# Designing a nanobody against SkfE

The target is the SkfA peptide export ATP-binding protein SkfE from Corynebacterium.

Target sequence: MRPKFKENVTLNVNCTYGHGEPLGSLRYQFHPGTMYALTGPNGSGKSTLLATIAGELAPLDGEVLYDATPTSTGTTGVSLIAESVFFPDLTVGEHLDLLKLRRENIVEPWALSNILNAPLWALSSGQRQRAYLGMQLGAHAEVLLIDEPERHLDSDWTDFLIEHLRYLGEQGVCVLVATHSPRVMEGCDEVLRLGEE

Starting nanobody, numbered sequentially along the chain: QWQLVESGGGLVQAGGSLRLSCTASGFTFSDYHMGWYRQTAGNEREWVAFIKTDGNADYADSVKGRFTISRDNAKNTVYLQMNSLKPEDTAVYYCAAFLVIESGPGFYVYDYWGQGTPVTVSS

Binding was never measured; all structures and outcomes here are computed predictions.

## Around target R128 and W121

Variant 1. Binder D111, in CDR3, has no steady contact with the target. What does D to E at position 111 do?

Result: Predicted binding is improved, and the mutation is kept. E111 forms a salt bridge with target R128, hydrogen bonds to S125 and rests against S124. The extra methylene probably brings the same charge within reach of these partners.

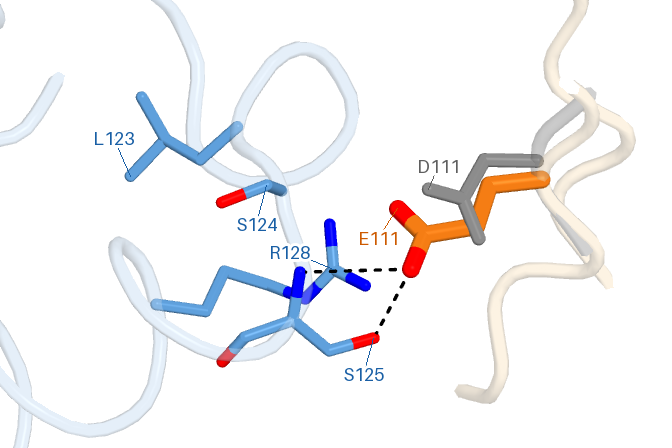
D to E at position 111, with the old side chain gray, the new one orange, and target S124, S125 and R128 blue. In every panel, a dashed line is a polar contact in that particular model; a bond that most other predictions lack is treated as absent in the text.

Variant 2. Binder F98 touches target W121 and A122, while binder V109 touches target W121 and R128. What follows from F to I at position 98 with V to D at position 109?

Result: The pair is predicted to destabilize the complex greatly and is dropped. No reliable binding geometry emerges. Losing a ring or placing a charge beside target W121 could each be responsible.

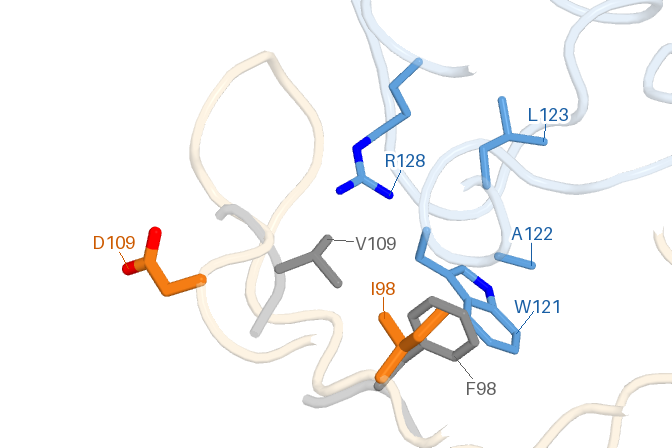
F to I at position 98 and V to D at position 109, overlaid on the earlier pose near target W121, A122 and R128.

Variant 3. Binder F50 lies against target P119 and W121; binder K52 touches target W121 and forms a salt bridge with D89. How do F to D at position 50 and K to H at position 52 fare?

Result: Predicted binding is sharply reduced, so neither is kept. The nanobody's placement is uncertain. Burying a carboxylate against nonpolar rings may be costly, as may giving up the salt bridge.

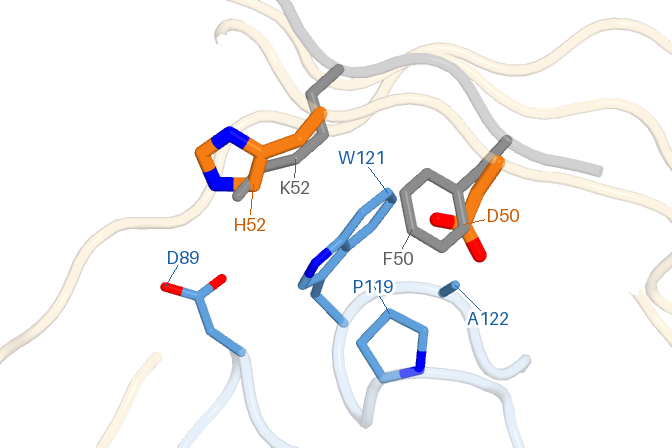
F to D at position 50 and K to H at position 52, near target D89, P119 and W121.

Variant 4. Binder V109 sits against target W121 and R128. What happens with V to Y at position 109?

Result: This mutation is predicted to destabilize the complex strongly, and valine stays. The model finds no dependable pose; tyrosine may be too bulky for the space.

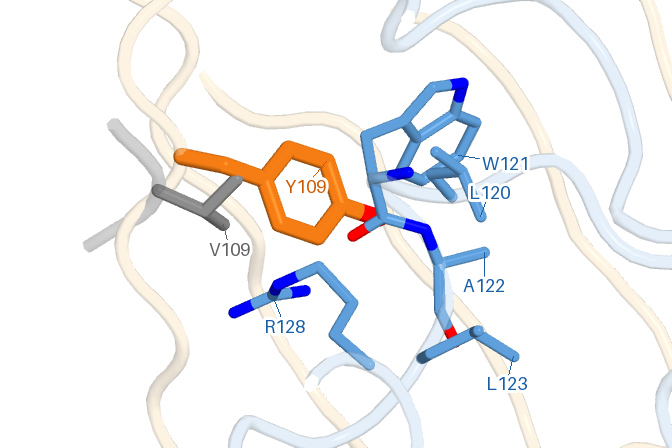
V to Y at position 109, overlaid on the earlier pose near target W121 and R128.

## The target's P88 loop and nearby surfaces

Variant 5. Binder P105 grazes target S84, and binder F107 contacts target F86, P88, L120 and R128. What is the effect of P to N at position 105 with F to M at position 107?

Result: Predicted binding is greatly reduced, and the pair is discarded. With no trustworthy pose, the cause is open: CDR3 may miss proline's rigidity, phenylalanine's flat ring, or both.

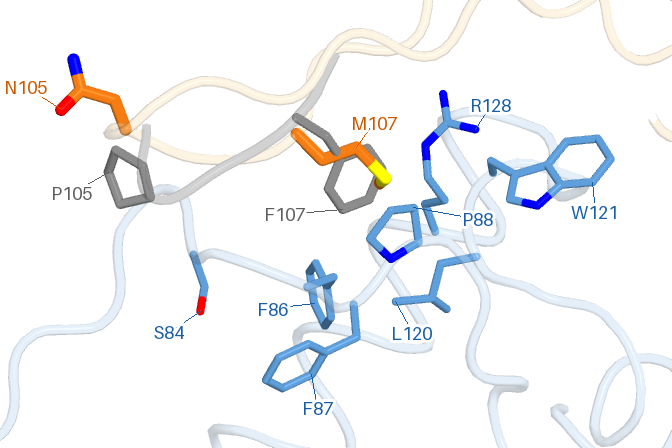
P to N at position 105 and F to M at position 107, near target S84, F86, P88 and L120.

Variant 6. Binder F50 meets target P119 and W121, and binder F107 meets target F86, P88, L120 and R128. What does F to Y at both positions 50 and 107 do?

Result: The variant is predicted to destabilize the complex and is set aside. Y50 keeps the same contacts. Y107 retains target P88 and gains a hydrogen bond to Y132, but loses F86, L120 and R128. That lost packing is a plausible cause, though neither mutation is tested alone.

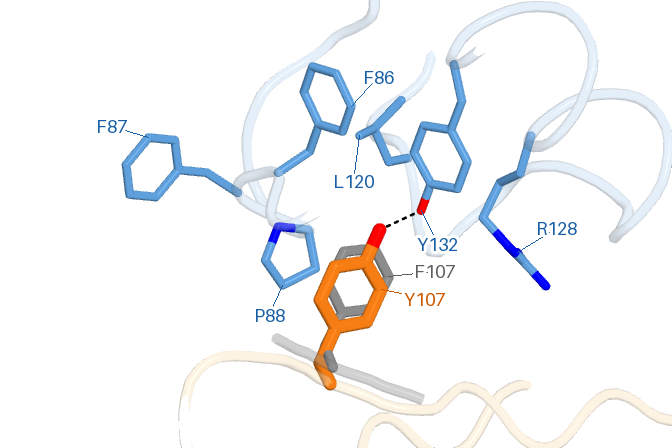
F to Y at position 107, near target F86, P88, L120 and Y132.

Variant 7. Binder F50 touches target P119 and W121, while binder E111 engages target S124, S125 and R128. What about F to Y at position 50 with E to M at position 111?

Result: A large reduction in predicted binding rules the pair out, and the pose is unresolved. Methionine cannot replace glutamate's salt bridge, which may explain the loss, although the tyrosine could contribute.

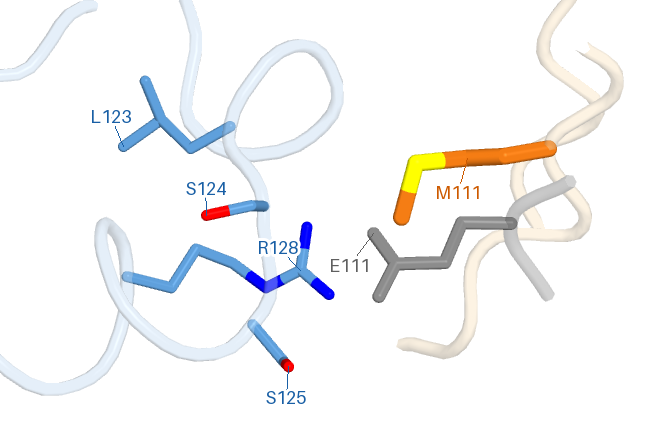
E to M at position 111, near target S124, S125 and R128.

Variant 8. Binder E102 touches target P88, close to the like charge of D89. Binder F107 contacts target F86, P88, L120 and R128. How do E to M at position 102 and F to M at position 107 fare?

Result: Together they are predicted to destabilize the complex severely and are not kept. No clear pose emerges. Both variants with M107 do poorly, suggesting that the ring matters, though each carries a second mutation.

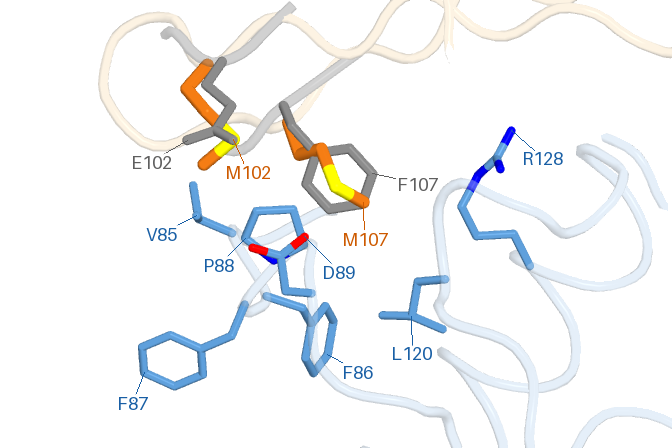
E to M at position 102 and F to M at position 107, near target F86, P88, D89 and L120.

## The rim of the interface and the target's P119 patch

Variant 9. Binder A57 and Y108 make no steady target contact. What follows from A to P at position 57 with Y to E at position 108?

Result: The pair is predicted to stabilize the complex, and both join E111 in the best design so far. Neither new residue gains a steady contact, and packing is lost between binder W47, K52 and W113 and target N117, W121 and S124, respectively. The contacts do not explain the gain.

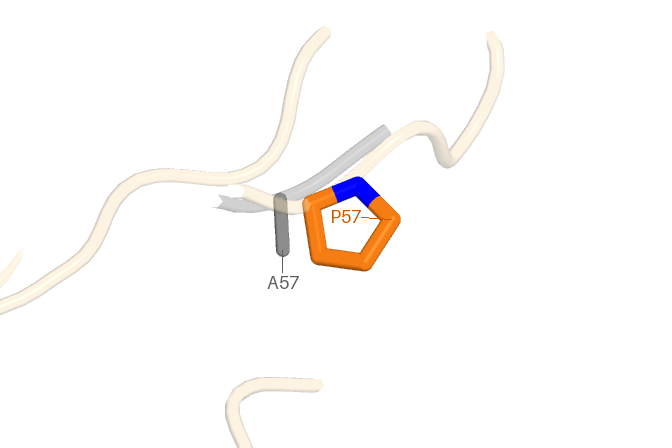
A to P at position 57, with no target residue near enough to draw.

Variant 10. Binder F50 rests on target P119 and W121, and binder E102 on target P88, near D89. What happens with F to N at position 50 and E to W at position 102?

Result: Predicted binding is reduced, and the variant is dropped. N50 touches target W121 and A122 but not P119, while W102 keeps the contact with target P88. Losing P119 or accommodating a bulky tryptophan may outweigh any relief of charge repulsion.

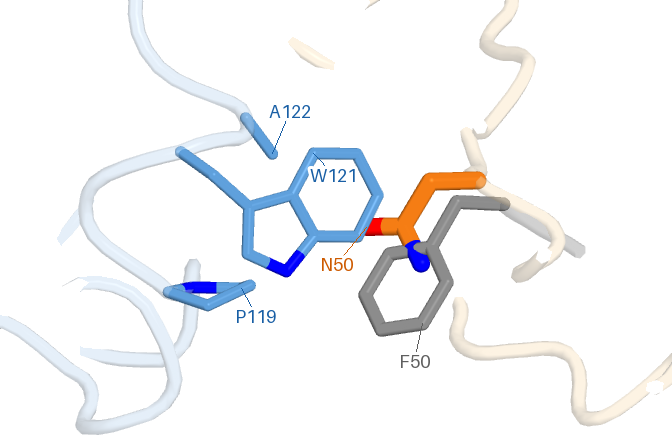
F to N at position 50, near target P119, W121 and A122.

## The binder's CDR3 loop

Variant 11. Binder P105 brushes target S84, and binder G106 has no steady partner. What do P to L at position 105 and G to Y at position 106 do?

Result: Predicted binding is essentially unchanged, so the best design so far stands. L105 still only brushes target S84, and Y106 packs against it. Binder E111 gains packing with target S124 and S125, as does binder W113 with S124. Added contacts need not bring a predicted benefit.

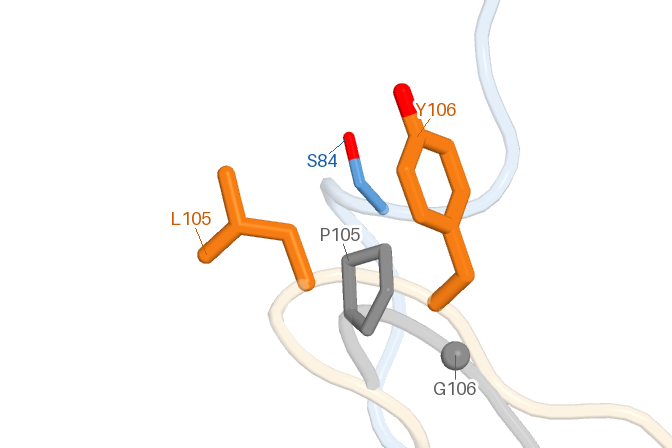
P to L at position 105 and G to Y at position 106, near target S84.

Variant 12. Binder V109 still contacts target W121 and R128. What is the effect of V to E at position 109?

Result: Predicted binding is greatly reduced, and valine is retained. The model cannot place this variant reliably. Despite the nearby arginine, the site seems to need a compact nonpolar side chain, which also fits the aspartate and tyrosine results.

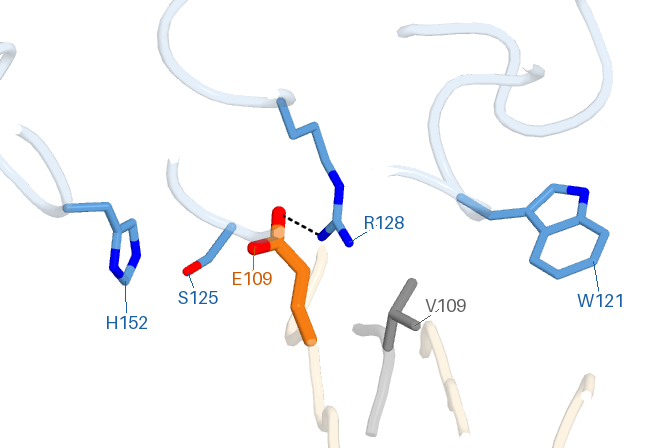
V to E at position 109, near target W121, S125 and R128.

Variant 13. Binder F107 now touches target F86, F87, P88, L120 and R128, and binder E111 forms a salt bridge with that arginine. What about F to E at position 107 with E to A at position 111?

Result: The pair is predicted to destabilize the complex greatly and is discarded. No convincing pose remains. A charge in a largely hydrophobic patch and the loss of the salt bridge are both plausible causes.

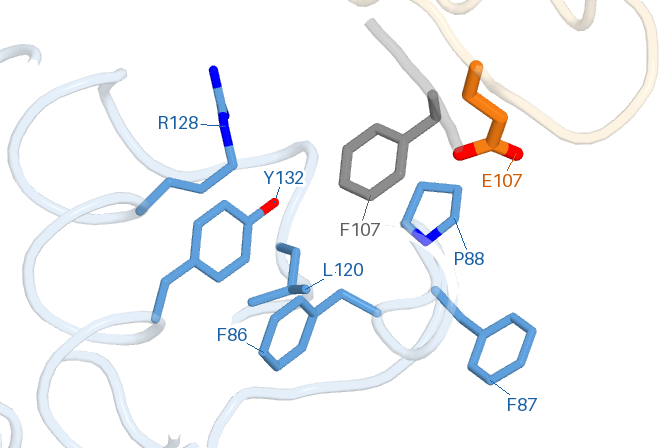
F to E at position 107, overlaid on the earlier pose near target F86, F87, P88, L120 and R128.

## The binder's CDR2 region

Variant 14. Binder D58 has no steady target contact. What does D to N at position 58 do?

Result: Predicted binding is reduced, leaving the best design so far in place. N58 finds no steady partner either, and binder E102 no longer sits by target P88 and D89. These changes give no clear explanation.

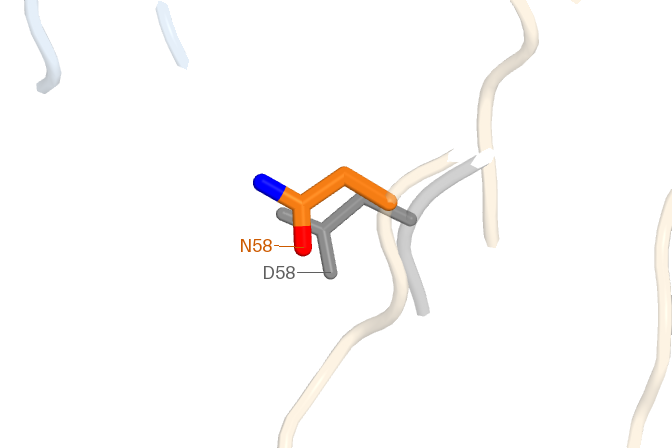
D to N at position 58, with no target residue near enough to draw.

Variant 15. Binder F50 lies on target P119 and W121, while binder D58 lacks a steady contact. How does F to N at position 50 fare with D to N at position 58?

Result: The combination is predicted to stabilize the complex, and both mutations are kept. N50 touches target P119 and W121, and N58 also reaches P119. Target N117 gains packing from binder W47 and hydrogen bonds from binder D61 and the Y59 backbone. Binder R45 loses its backbone hydrogen bond to target Q127, and binder E102 leaves target P88 and D89.

Each mutation appeared earlier in a variant with reduced predicted binding. Together they may let this face settle closer to target N117, although N50 is never tested alone.

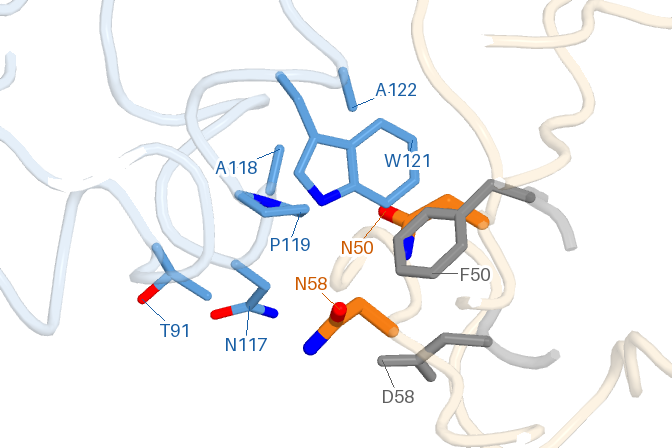
F to N at position 50 and D to N at position 58, near target N117, P119 and W121.

## The whole interface

The best design overall is variant 15: QWQLVESGGGLVQAGGSLRLSCTASGFTFSDYHMGWYRQTAGNEREWVANIKTDGNPNYADSVKGRFTISRDNAKNTVYLQMNSLKPEDTAVYYCAAFLVIESGPGFEVYEYWGQGTPVTVSS

It carries N50, P57, N58, E108 and E111. Predicted binding is greatly improved over the start, and the interface is modelled with confidence.

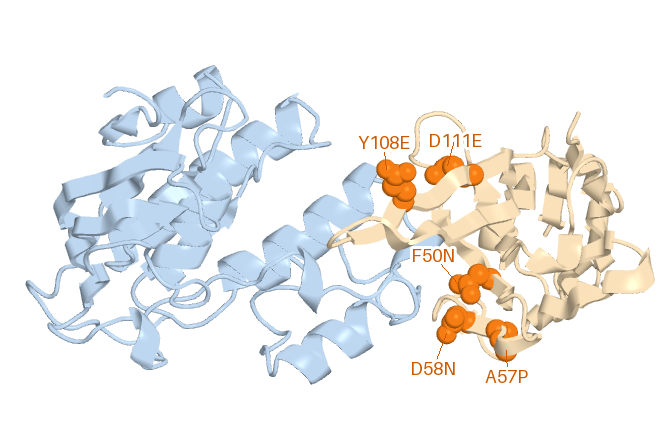
The final complex, with the target pale blue, the binder pale orange and side chains that differ from the start as orange spheres.

The predictions favor a binder that surrounds target W121, here with H33, N50, F98, V100 and V109. They favor compact, nonpolar valine at binder position 109, and phenylalanine at 107 against target P88, L120 and R128. At binder position 111, glutamate is preferred to aspartate, probably for its reach toward target R128, although that salt bridge is not among the final model's main contacts.

Along target N117 to A122, the favored design pairs neutral asparagines at binder positions 50 and 58, supported by packing from W47 and hydrogen bonds from Y37, Y59 and D61.

The predictions argue against an acidic or bulky residue at binder position 109. Less directly, since the evidence comes from paired mutations, they also disfavor replacing binder F107, removing the charge at 111, or combining aspartate at 50 with the loss of K52.